Side-chain preferences of a minibinder against a DUF2188 domain

A phenylalanine projects from a β-strand of the target, a DUF2188 domain-containing protein from Alphaproteobacteria, and forms an aromatic patch with a second phenylalanine. The starting design, a 72-residue minibinder, lays its third and fourth helices across this surface. All structures and outcomes here are computed rather than measured, with effects on binding estimated from modelled complexes.

Target sequence: MAGVQYFVTRHKGQWMVALNCEYSGPYATEEEAIRVAVDAAYKEGNAGRDAQVLVQGHDHRFRNEWTYGRDPYPPPNRARAEG

Starting binder: QNELDGMSAKELREKLQSYAKMVRKMGDTELLNAFNSLLSLVQDMDEDDPEERKDIIGFAKYAIKQFEKAQQ

The two are predicted to dock like this:
Amino acid sequence: MAGVQYFVTRHKGQWMVALNCEYSGPYATEEEAIRVAVDAAYKEGNAGRDAQVLVQGHDHRFRNEWTYGRDPYPPPNRARAEG
Amino acid sequence: QNELDGMSAKELREKLQSYAKMVRKMGDTELLNAFNSLLSLVQDMDEDDPEERKDIIGFAKYAIKQFEKAQQ
């Protein structure tokens, strides 16, 4: 079964989520963009596809931030106690 | 060798389009997704912004690395 990858990257100082020929945004924070990407990947995973969220760091390399079936949904909040 | 570092936006777009055509013939939709995402970003690249250029080059290196893995 083919997988999907959501790429979270910066563009013109703001965060974007890219999939294929489209992208969404801008988002003011990395966290906001990651949540958007994870929500989309979760839907794809529930539909039976492998789904991943990859985030571009300041070293310009991608890290695997979230993988359907491996990581919890919703993803744990990093350090903010806000619901 | 980092031949990508010296490319203009147009040269990079052409190279990535060539990869996307090869990947499409391979039928690898996941890898095609990566190259298509890249092409969307390169189309709007500001060549005067070195951080944006580095991000796009980093993404291109990622996609090409995945292409090399797919050929194993």

At the outset, binder helix 3 hydrogen-bonds to target Q5, N20 and C21. Helix 4 places F59 and Y62 on the two target phenylalanines, F7 and F62, and reaches target H11, Q56 and H60. Each round modifies the running best, and its substitutions are carried forward only if the variant ranks better.

1. E30->D, in helix 3, ranks worse than the starting design. The glutamate hydrogen-bonds to target Q5, whereas the shorter aspartate lies against target G3 and V4 and forms a salt bridge with R49. Binder N36 and S37 each lose a hydrogen bond to target N20, and the new charge pair apparently does not compensate.

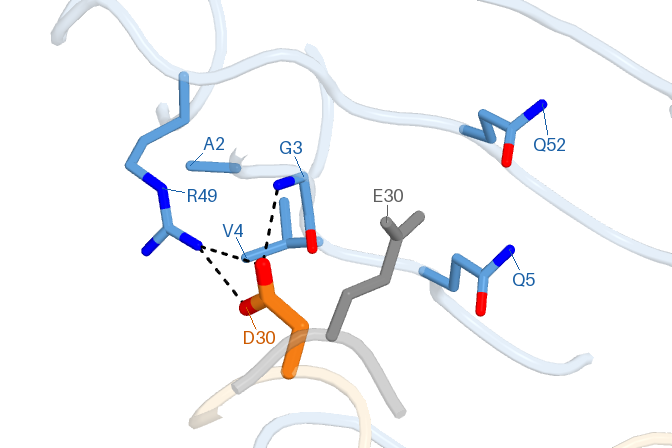
E30->D near target G3, V4, Q5 and R49, with the old side chain in gray, the new one in orange and target residues in blue. These views use one predicted model apiece and draw its polar contacts as dashes; the text follows the consensus of the predictions, so the two can differ.

2. S40->L and L41->F, both in helix 3, are expected to give a stronger binder and are carried forward. Position 40 trades a hydrogen bond to the target C21 backbone for packing against C21, E22 and Y23. Where L41 only grazes target T9 and H11, the phenylalanine rests on both and reaches M16 and A18. Greater burial of nonpolar surface probably explains the gain, although neither substitution is tested alone.

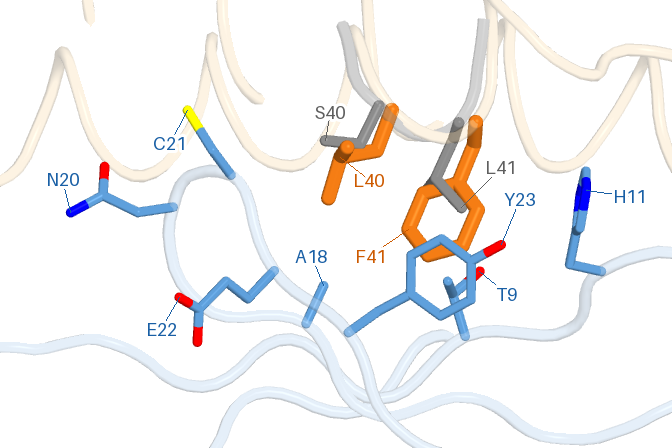
S40->L and L41->F beside target T9, H11, A18, C21, E22 and Y23.

3. With L40->F, D55->Y and F59->L, the design ranks far worse. In the running best, L40 covers target C21 to Y23, D55 pairs with target R10, and F59 sits on the aromatic patch. The variant cannot be placed reliably on the target, so its contacts offer no explanation.

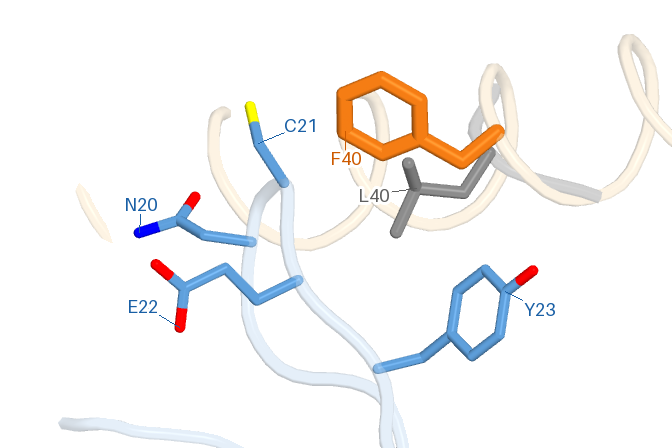
L40->F, laid onto the earlier design's pose, near target N20, C21, E22 and Y23.

4. N36->S, L40->E and F59->V together are expected to make a much weaker binder. Serine loses the asparagine's hydrogen bond to target N20, glutamate retains only Y23 of the leucine's target partners, and valine reaches target F62 but not F7. Binder N33 and S37 also lose hydrogen bonds to the target backbone. New contacts elsewhere, including a salt bridge from binder E30 to target R49, seem insufficient to offset these losses.

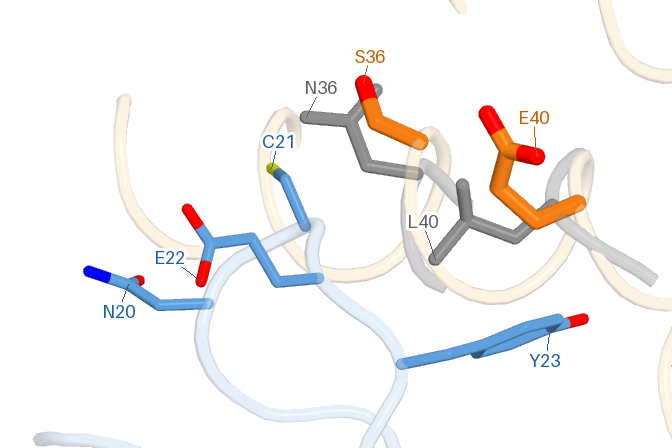
L40->E and N36->S alongside target N20, C21, E22 and Y23.

5. The helix 3 pair N36->T and S37->H ranks far worse. Threonine touches target C21 but gives up N20. Histidine spreads over target A18 to C21 and makes hydrogen bonds there, yet the backbone-to-backbone bond between position 37 and target N20 disappears, as does the bond from binder N33 to target Q5. A bulky ring may prevent the close approach that serine allows.

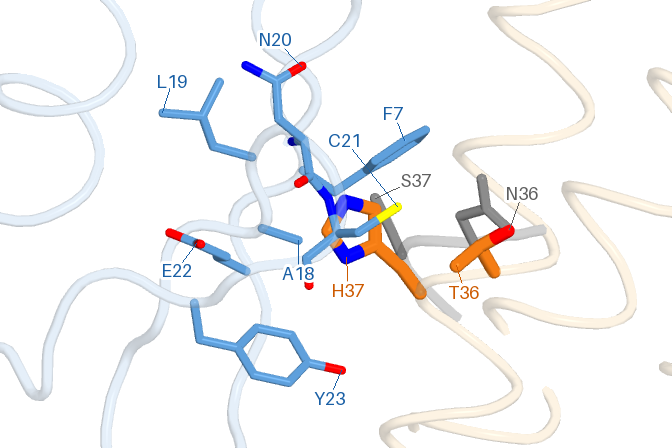
S37->H and N36->T near target A18, L19, N20 and C21.

6. T29->S, early in helix 3, ranks better and joins the running best. Both threonine and serine merely brush target A2, so the contacts do not explain why removing a methyl group helps.

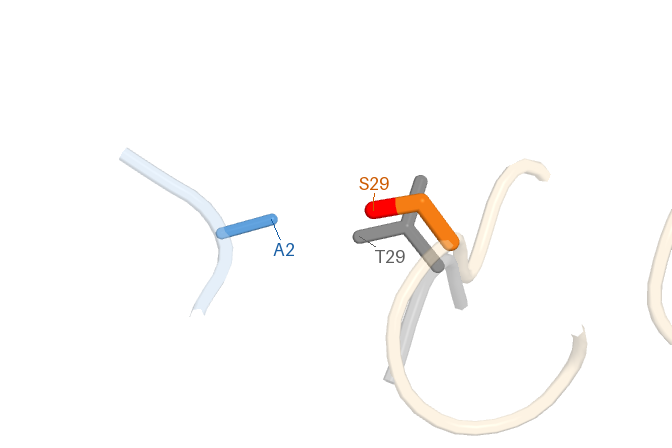
T29->S beside target A2.

7. Combining N36->M with E52->A gives what is expected to be a far weaker binder. The original side chains hydrogen-bond to target N20 and H11 respectively, while neither nonpolar replacement keeps a stable contact. Binder N33 and S37 also lose bonds to the target backbone, suggesting that the polar network along helix 3 loosens as a whole.

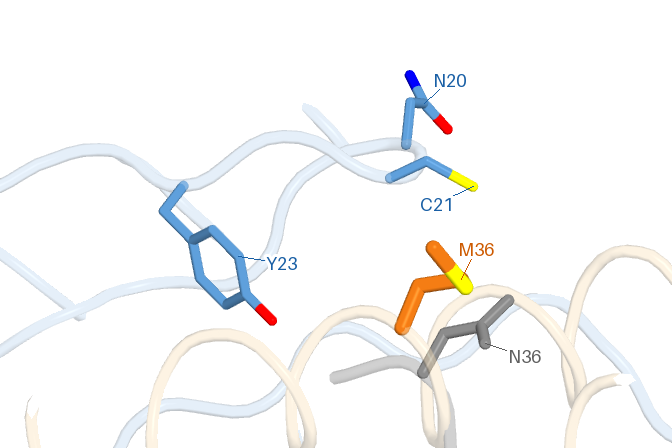
N36->M near target N20, C21 and Y23.

8. F41->D, K54->L and D55->S rank far worse, and the modelling yields no dependable binding geometry. The substitutions remove the ring lying on target T9, H11, M16 and A18, the lysine against target H60, and the charge paired with target R10. Burying a carboxylate at position 41 is plausibly costly, but its share cannot be separated.

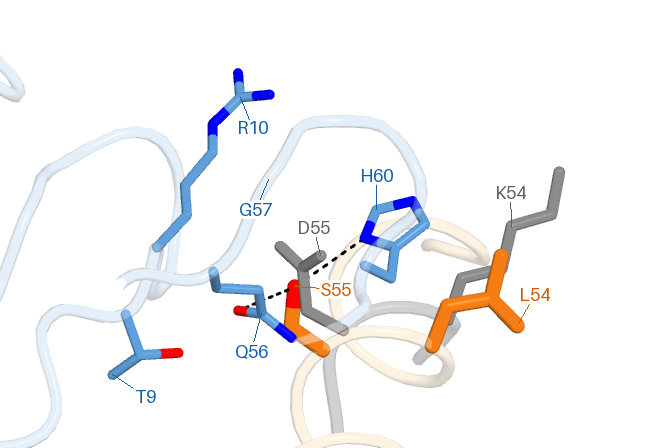
D55->S and K54->L near target R10, Q56 and H60.

9. V42->A in helix 3, with E52->D and D55->Y in helix 4, ranks better, and all three are retained. D52 keeps the hydrogen bond to target H11 and adds packing and a hydrogen bond to the backbone at K12. Y55 gives up the salt bridge to target R10 and the hydrogen bond to H60, instead lying against both while preserving the Q56 contacts. Position 42 has no lasting contact in either form. The broader helix 4 contacts may account for the gain, and tyrosine at 55, also present in round 3, is evidently acceptable in this setting.

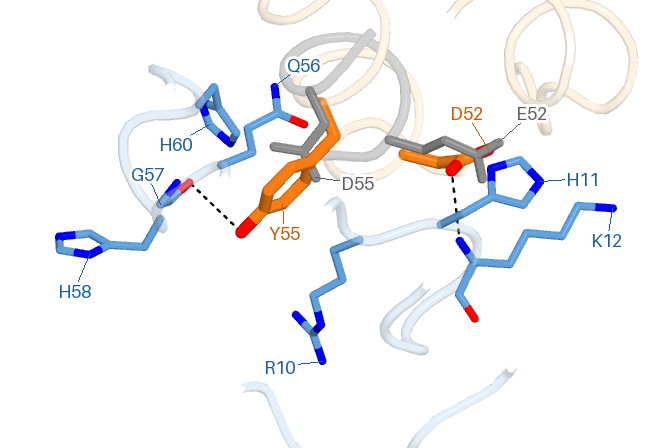
D55->Y and E52->D among target R10, H11, K12, Q56 and H60.

10. R24->K in helix 2, with I64->V and Q71->M in helix 4, leaves the ranking essentially unchanged. None of these positions engages the target steadily before or after, and the substitutions are not kept.

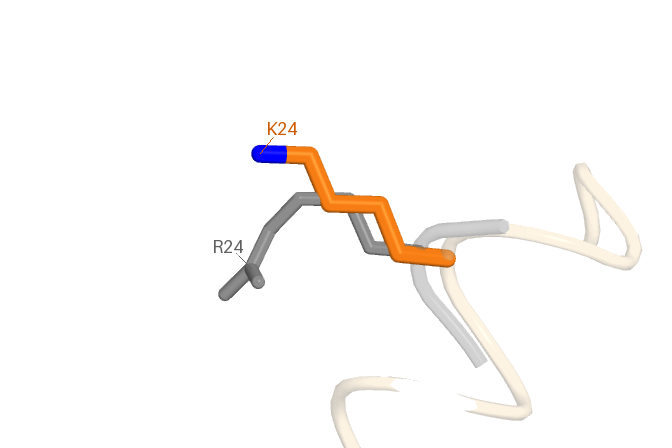
R24->K, with no target residue close enough to be drawn.

11. F59->M alone is expected to produce a much weaker binder. Methionine keeps target F62 but exchanges F7 for T9. On helix 3, binder N33 and N36 lose hydrogen bonds to target Q5 and N20, although S37 and F41 gain contacts. This isolated change suggests that the rigid ring both fills the aromatic patch and helps seat the neighbouring helix.

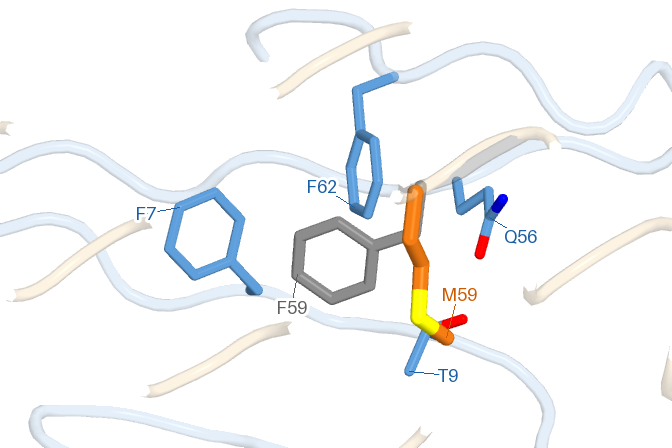
F59->M beside target F7, T9, Q56 and F62.

12. Q17->E, V23->A and E30->D rank about level with the running best, which stands. The two helix 2 positions have no persistent target contact. E30 by now hydrogen-bonds to the target G3 backbone, whereas aspartate only skims G3 and Q5. Binder N36 loses its bond to target N20 with no evident net cost.

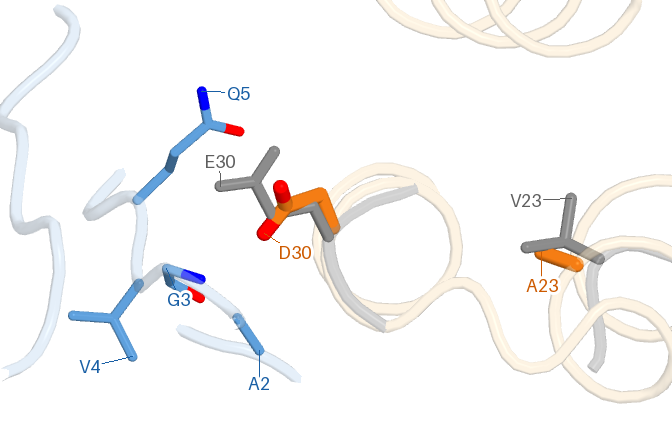
E30->D and V23->A, with target A2, G3, V4 and Q5.

13. Pairing E3->D, in helix 1, with E30->D makes no appreciable difference and is not adopted. Binder position 3 has no steady contact, while D30 touches target G3 without the hydrogen bond, and binder N36 again loses its bond to target N20. The penalty in round 1 therefore seems to depend on the surrounding sequence, perhaps because S37 also loses its backbone bond there.

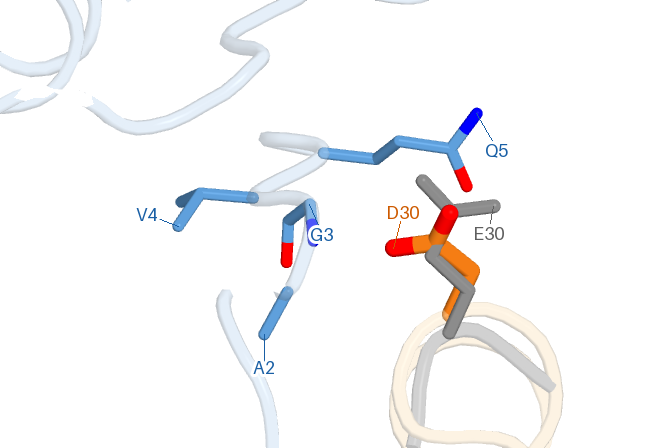
E30->D near target A2, G3, V4 and Q5.

14. The variant carrying E30->V, S37->T and F59->L ranks far worse. Valine shifts from target G3 to Q5, threonine touches target A18 instead of hydrogen-bonding to N20, and leucine holds target F62 but loses F7. Binder N36 and L40 also come away from target N20 and C21 respectively. The pattern recalls rounds 5 and 11, though no single substitution can be blamed.

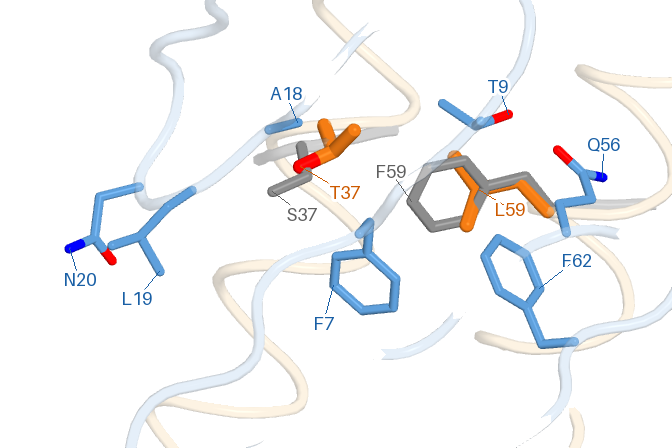
F59->L and S37->T near target F7, A18, N20 and F62.

15. D52->L, Y55->W and F59->Y, all in helix 4, are expected to make a far weaker binder. They remove a carboxylate beside target H11 and K12, enlarge the ring against target R10, Q56 and H60, and add a hydroxyl at the aromatic patch. With no trustworthy pose for the variant, the cause remains open.

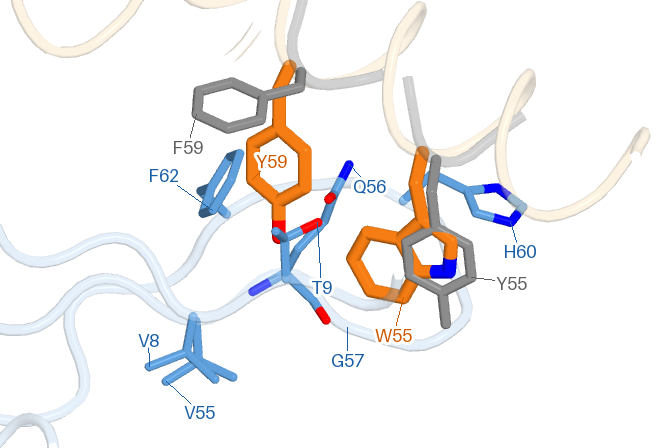
Y55->W and F59->Y, laid onto the earlier design's pose, near target T9, Q56, H60 and F62.

16. K15->T ranks much the same as the running best and is not carried forward. Neither side chain at this helix 2 position makes sustained contact with the target.

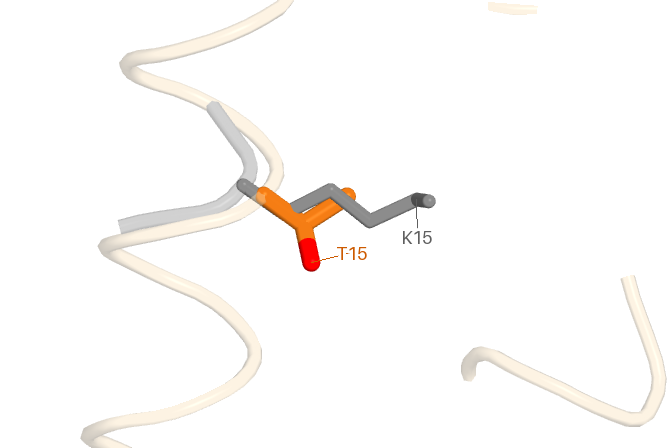
K15->T, with no target residue near enough to appear.

17. A34->I, L40->D and F41->N, all in helix 3, rank far worse. The original residues rest on target F7, on C21 to Y23, and on T9, H11, M16 and A18 respectively. Crowding at 34 and lost hydrophobic packing at 40 and 41 are plausible causes, but the variant's placement is too uncertain to confirm either.

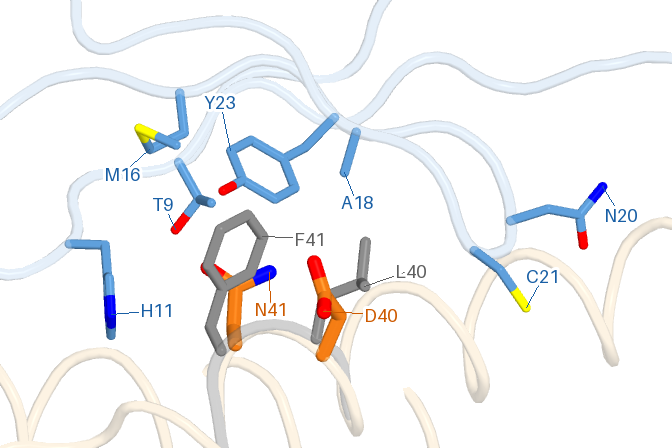
F41->N and L40->D, laid onto the earlier design's pose, near target T9, H11, M16, A18, C21 and Y23.

The best design overall comes from round 9 and carries T29->S, S40->L, L41->F, V42->A, E52->D and D55->Y. It ranks far better than the start, and its interface is predicted with confidence.

Final binder: QNELDGMSAKELREKLQSYAKMVRKMGDSELLNAFNSLLLFAQDMDEDDPEDRKYIIGFAKYAIKQFEKAQQ

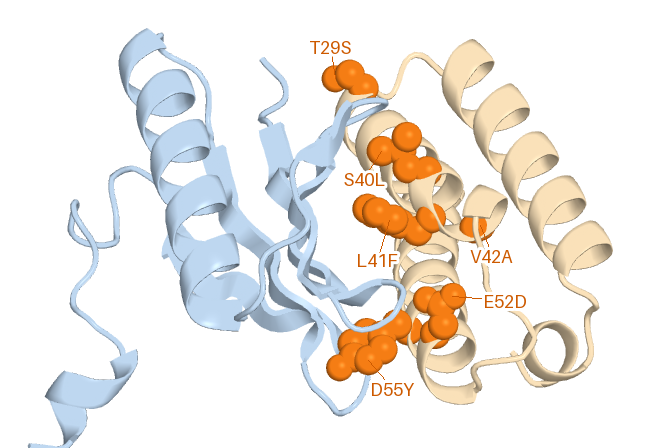
The final complex, with the target in pale blue, the binder in pale orange and side chains that differ from the start as orange spheres.

Against this target, the predictions favor a nonpolar centre bordered by hydrogen bonds. Binder F59 and Y62 cover target F7 and F62, with a small A34 alongside. Phenylalanine at 59 has the clearest support, since methionine alone, and leucine, valine or tyrosine in combination, all rank far worse. Leucine at 40 and phenylalanine at 41 are favored as a pair, extending the packing toward target Y23 and M16. Aspartate at 52 and tyrosine at 55, which arrive together with A42, suit the edge formed by target R10 to K12, Q56 and H60.

The predictions also favor keeping the compact polar residues N33, N36 and S37 of the binder near target Q5 and N20, particularly where they bond to the target backbone. The changes to avoid, judging from combined substitutions, are larger residues at 37, acidic residues at 40, small polar residues at 41, and nonpolar residues at 36 or 52. The substitutions tried in helices 1 and 2 bring no predicted benefit.